Interviewer: A tryptophan sits on one strand of our target, ADP-ribosylation factor-like protein Arf6 from Carpediemonas membranifera. Its sequence: MGGIISKGARTAFGPLFKSKKRFQILFVGLESAGKSTIFKWITDRQFVATNPTVGFDMAKHSVKNIDFMMWDLGGQYAIRPQWRHYYTGTFLIVFVVDTANEMAVRDAGAELHNMLRESSLKGVNLLILFNKRDLPNALPEDQVMKLMRLESIRDNQYRCQLTCGLNGEGVEEALTWLVAVAKQGM

The starting minibinder, which carries every mutation: MTLEEIEKILESGDNSNLIIIFKAIWLLMQEAQKSGSEDAEEIFKRLKKAEDEVIERLKKQRQ

This is the structural model for those sequences.
């Protein structure tokens, strides 16, 4: 019985270990969107581990007093049902889209909206990466937003970021926004 | 999964579920950070030690 220890709700908050924030981040996206390459850019020189049973990577990424637990979930069609096992406790989802392929954009939009039906993701922040901007067929940003129906998203704060996984363009900006949102939730 | 169960698994040398244990450690650390109990800091320190051990073992598996 910890009653004397807790003294009801009157126990003071406070030692320094409570100032270190820990956030779970999920990286998702359809097969071939370039998600793993983006994950490597963000987690460069961080610890990365692979779970061979389910084919995902995990990393701990640290910025100042914030630790991110980052999960790179498999994007193959057969693996997508497993994504829901990671939704509880998630602070932010990085959703990676191949924007040089119109059908891939449409399919990604359908999957995003299907995923957002989960009540455990209400209020979760979204960072939507319009990837593969280096390719000549990359669709304009506003066309990608329309095809994915992002304006209909009502329960989630989101940001769209143009990225190129091959050279890392846009990735620092994406990480900067992720960190800024995490600091607001502190 | 409890901190005591995690510590027992690690002491036994059973490395079959290290990533699941890592996720459990993170959830428990968040709980300790929100807790008002006098034990919270000690629990967090034990969890941090367990996290470091899991990371070290996972690094060895990648070699």
């Amino acid at each position: 019985m910890g009653g004397i220890i807790s003294k009801g709700a009157r126990t003071a908050f406070g030692p320094l270990f409570k100032s270190k924030k820990r956030f779970q981040i999920l990286f998702v996206g359809l097969e071939s969107a370039g998600k793993s390459t983006i994950f490597k850019w963000i987690t460069d020189r961080q610890f990365v581990a692979t779970n061979p049973t389910v084919g995902f990577d995990m990393a701990k990424h640290s910025v100042k007093n914030i630790d991110f637990m980052m999960w790179d979930l498999g994007g193959q069609y057969a693996i997508r049902p497993q994504w829901r096992h990671y939704y509880t406790g998630t602070f932010l989802i990085v959703f990676v889209v191949d924007t040089a392929n119109e059908m891939a954009v449409r399919d990604a939009g359908a999957e995003l909206h299907n995923m957002l039906r989960e009540s455990s993701l209400k209020g979760v922040n979204l960072l939507i990466l319009f990837n593969k901007r280096d390719l000549p067929n990359a669709l304009p940003e506003d066309q990608v937003m329309k095809l994915m129906r992002l304006e209909s998203i009502r329960d989630n704060q989101y940001r769209c970021q143009l990225t190129c996984g091959l050279n890392g363009e846009g990735v620092e900006e994406a990480l900067t926004w992720l960190v800024a949102v995490a600091k607001q939730g502190m | 999964m409890t901190l005591e169960e995690i510590e027992k698994i690690l002491e036994s040398g059973d490395n079959s579920n290290l990533i699941i244990i890592f996720k459990a450690i993170w959830l428990l650390m968040q709980e300790a950070q929100k807790s008002g109990s006098e034990d919270a800091e000690e629990i967090f320190k034990r969890l941090k030690k367990a996290e470091d051990e899991v990371i070290e073992r996972l690094k060895k598996q990648r070699q």

Designer: All structures and outcomes here are model predictions, and experiments could disagree.

Interviewer: Is binding gained or reduced with S35Q, G36Y and E38F?

Designer: Reduced, in the prediction. These enlarge the end of helix 2 and the following loop. Neither the start nor this variant docks convincingly, so contacts offer no explanation.

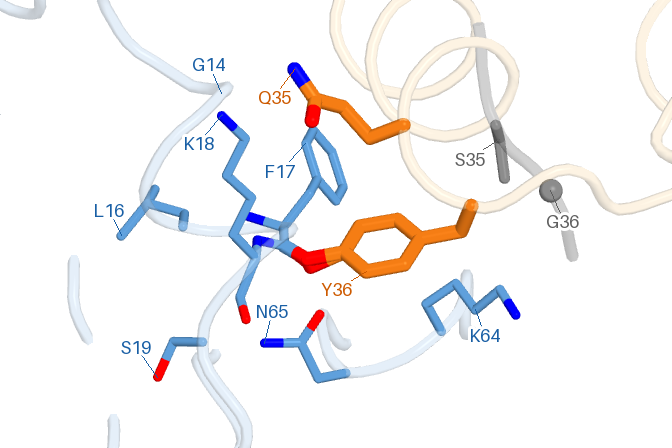
G36Y and S35Q near target L16 and F17, with old side chains gray, new ones orange and target residues blue. The close-ups each come from a single predicted structure, whose polar contacts are dashed; the description keeps to bonds found in a majority of the models.

Interviewer: Would you expect F22Y, K23Y and S35E to destabilise the complex?

Designer: Yes, that's likely. Helix 2 gains tyrosines and an acid, but still finds no reliable placement.

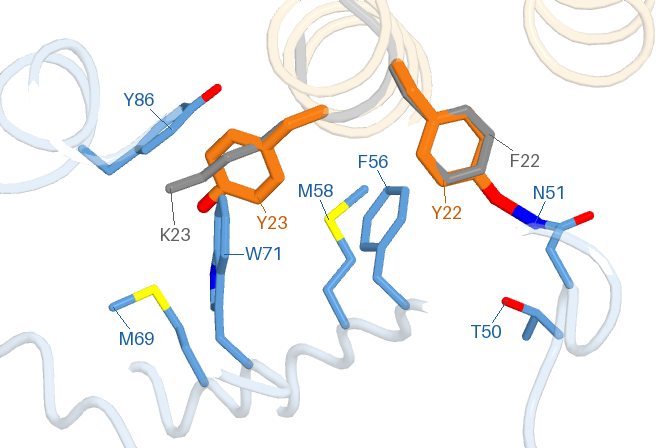
K23Y and F22Y near target M58, W71 and Y86.

Interviewer: Is binding enhanced by W26F?

Designer: No, it's predicted to diminish. The smaller ring on helix 2 leaves the docking uncertain, and we keep the start.

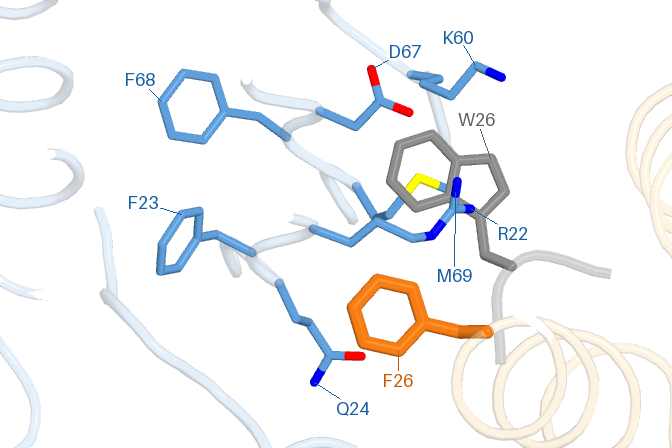
W26F near target R22, F23 and M69.

Interviewer: What's your best estimate for I19F, Q30I and F44Y?

Designer: They strengthen binding, by this estimate, and become the current lead. A credible pose appears. On helix 2, F19 lies against target A49, T50, N51, M58 and W71, a plausible seat for an aromatic ring, while I30 meets target R22. On helix 3, Y44 touches target F17 and hydrogen-bonds to R22. The credit is shared.

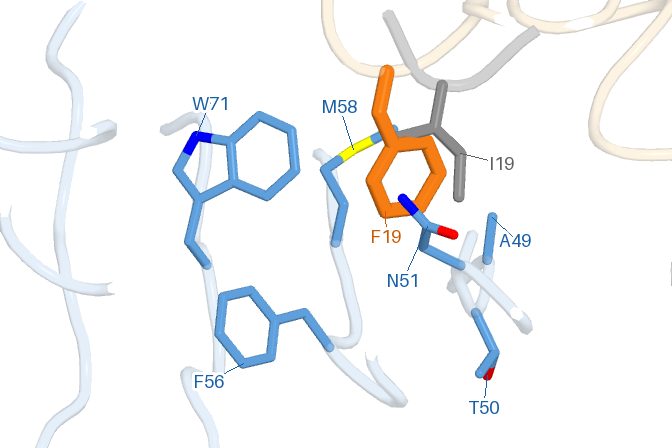
I19F near target A49, M58 and W71.

Interviewer: Would Q33K, L58Q and K59E hurt how it sticks?

Designer: Yes, badly, the model predicts, and the pose becomes unreliable. Binder Q33 hydrogen-bonds to the target backbone at F17 and K20, while binder L58 and K59 cover target F47. Lysine can't accept hydrogen bonds, and a more polar helix 3 may suit that ring poorly.

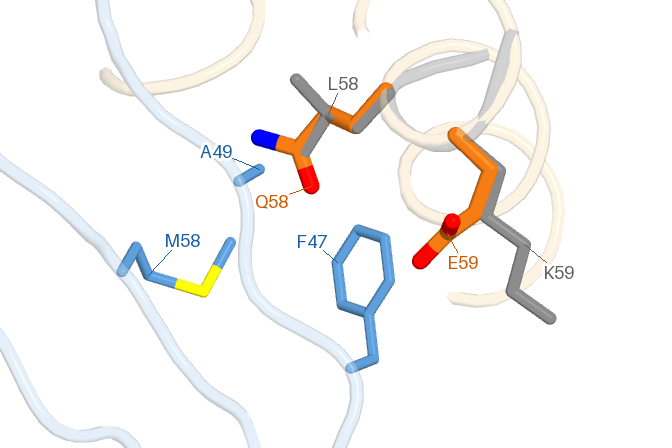
L58Q and K59E near target F47 and A49.

Interviewer: Do K23I, M29W and A32D improve binding?

Designer: No, predicted binding is far worse, with no dependable pose. Isoleucine can't make binder K23's hydrogen bonds to target Q24 and the T88 backbone. Added bulk beside target R22, or charge near F17, could also contribute.

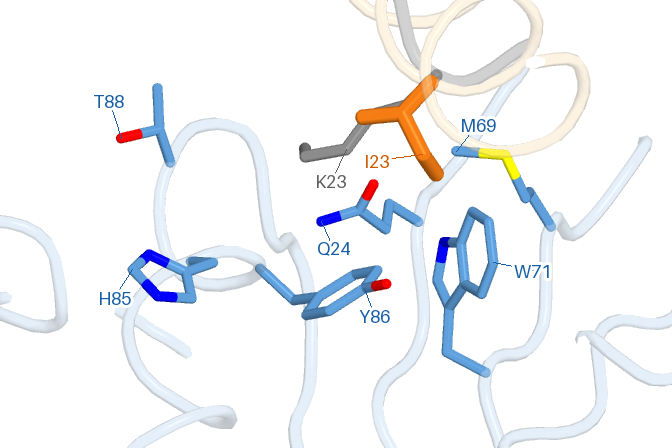
K23I near target Q24, Y86 and T88.

Interviewer: Is binding gained or reduced with K23E, I30E, E41A and L58F?

Designer: Sharply reduced, by prediction, and the docking is lost. Binder position 23 again loses its hydrogen-bond donor, I30's greasy contact with target R22 gives way to an acid, and alanine probably can't reach target F13 and F17 as E41 does. The effect of F58 can't be separated out.

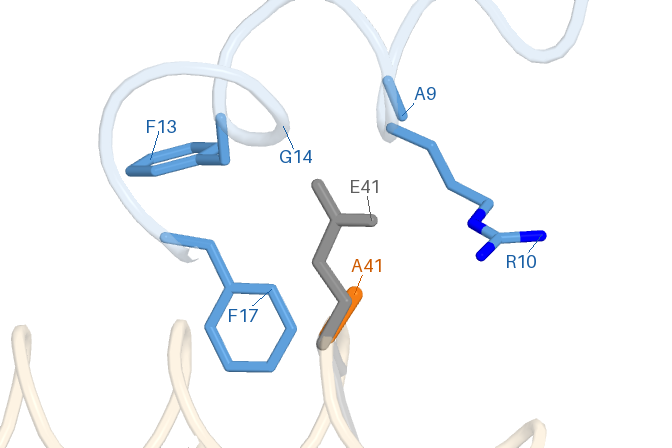
E41A near target F13, G14 and F17.

Interviewer: Would you expect Q33N, E38Y and I55L to destabilise the complex?

Designer: Yes, probably severely; no trustworthy pose remains. Asparagine may be too short for binder Q33's bonds to the target backbone. But binder I55 also touches target F47, so the cause is uncertain. E38 has no lasting contact to lose.

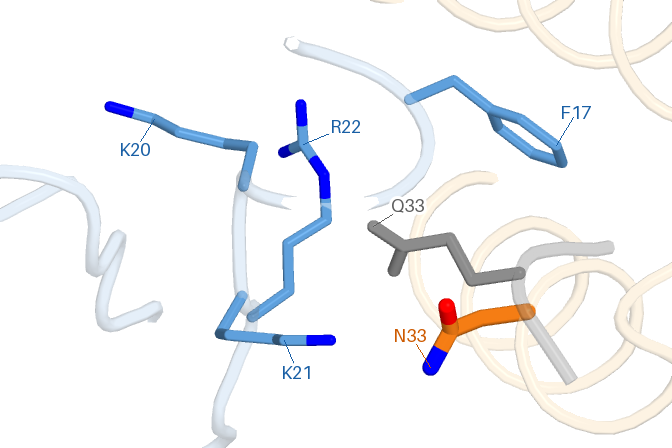
Q33N near target F17 and K20.

Interviewer: Is binding enhanced by F22L alone?

Designer: Yes, in the model, and it becomes the current lead. Leucine keeps phenylalanine's contacts with target M58 and M69 and adds W71. The smaller side chain may let helix 2 settle better, since binder F19 now reaches target F56 and D57, and binder I20 reaches Y86.

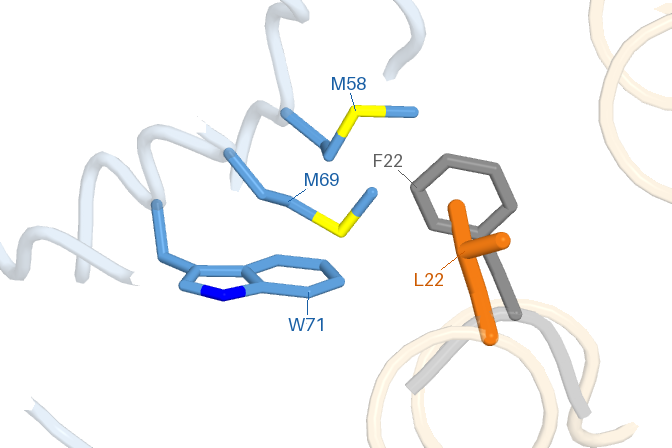
F22L near target M58, M69 and W71.

Interviewer: Does L27W strengthen, weaken or preserve binding?

Designer: It weakens it greatly, by this estimate. Binder L27 rests against the target loop at T88 and G89. With tryptophan the pose is no longer credible, suggesting too little room.

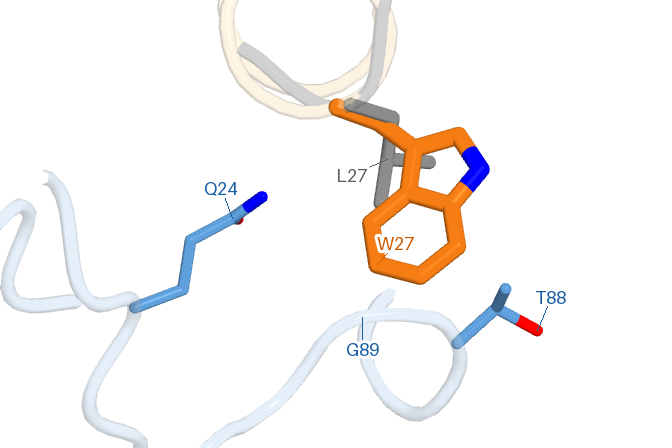
L27W near target T88 and G89.

Interviewer: Would K23R, W26F, M29S and E38P hurt?

Designer: No, they should help, and all enter the current lead. Binder R23 keeps lysine's hydrogen bonds to target Q24 and the T88 backbone, and lies against W71 and Y86. Binder F26 gives up target Q24 and K60 but gains F23. Binder S29 hydrogen-bonds to target R22, where methionine only packed, and P38 stays clear of the target. W26F loses on its own in the starting design, so context may matter, or its companions may compensate.

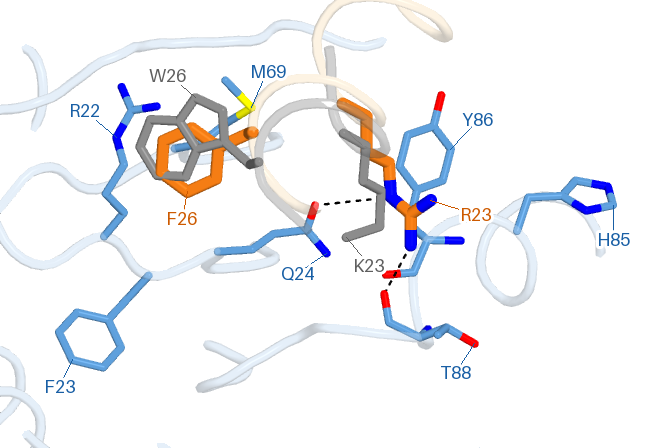
K23R and W26F near target F23, Q24 and Y86.

Interviewer: Do Y44H, E51I and K59Y improve binding?

Designer: No, the prediction is much worse, without a firm pose. Isoleucine erases binder E51's salt bridges to target R22 and K60, a plausible cause. The other mutations alter binder Y44's contact with target F17 and S19, and binder K59's with F47.

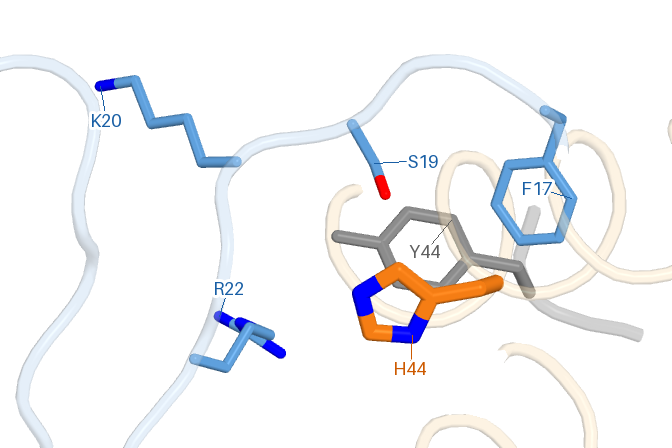
Y44H near target F17, S19 and R22.

Interviewer: Is binding gained or reduced with I55L and R62Q?

Designer: Gained, the model says, so the current lead takes both. Binder L55 meets target K60, where isoleucine touched F47. Binder Q62 rests on target F47 and hydrogen-bonds to the T50 backbone, whereas arginine made no lasting contact. That may secure the end of helix 3.

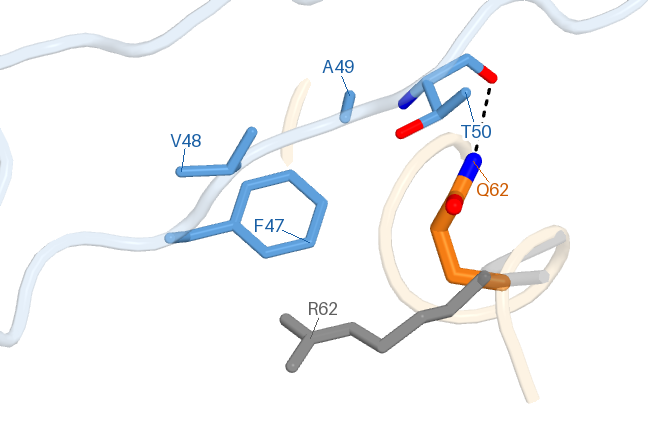
R62Q near target F47 and T50.

Interviewer: Would you expect I25A, K48L and L58I to destabilise the complex?

Designer: No, it's likely stabilised, and these carry forward. Binder K48 sits near target R22 and K60, all positive, so neutral leucine probably relieves repulsion despite only grazing R22. Binder I58 keeps target F47 but loses A49, and position 25 stays off the interface.

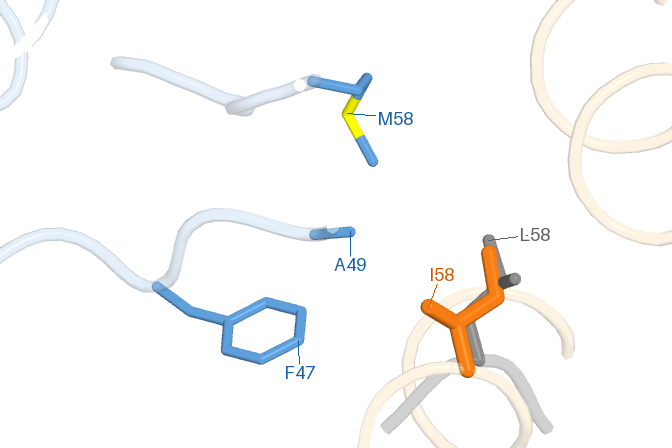
L58I near target F47 and A49.

Interviewer: Is binding enhanced by F26Y, K34R, A40S and E41F?

Designer: No, it's predicted to fall steeply. Binder Y26 adds hydrogen bonds to the target backbone at F23, D67 and M69, and binder F41 reaches target F13. S40 still touches target F17, and R34 has no lasting contact. Meanwhile, binder Y44 loses target R22, and binder I58 loses F47. These contacts don't readily explain so large a drop.

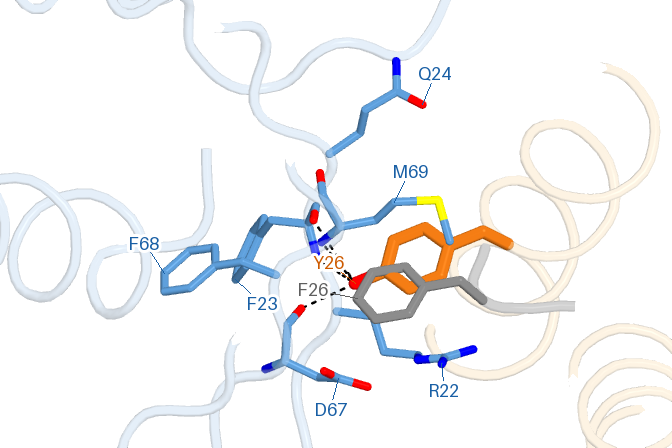
F26Y near target F23, D67 and M69.

Interviewer: Which design comes out best?

Designer: The one from the I25A, K48L and L58I step, predicted to bind far better than the start: MTLEEIEKILESGDNSNLFIILRAAFLLSIEAQKSGSPDAEEIYKRLLKAEDEVLERIKKQQQ

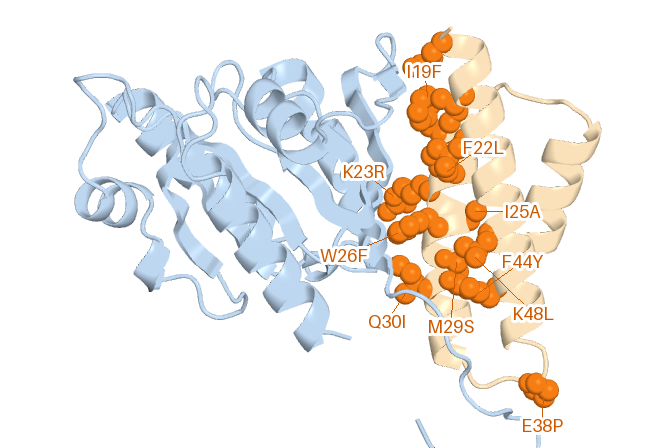
The final complex, target pale blue and binder pale orange, with side chains changed from the start as orange spheres.

Interviewer: What does this target want from a binder?

Designer: The predictions favor well-fitted hydrophobic side chains on helix 2: phenylalanine at 19 and leucine at 22 over the target's M58, M69 and W71 patch, phenylalanine at 26 beside it, and leucine at 27. They favor a long hydrogen-bond donor at 23 for target Q24 and T88, and glutamines at 33 and 62 for the target backbone. On helix 3, Y44 covers target F17, while I58 and K59 cover F47. Near target R22 and K60, they favor an acid at binder 51 and no positive charge at 48.

Avoid tryptophan at 27, and be wary of replacing Q33, E51 or the donor at 23, though that evidence comes from grouped mutations. Extra hydrogen bonds alone don't guarantee better predicted binding.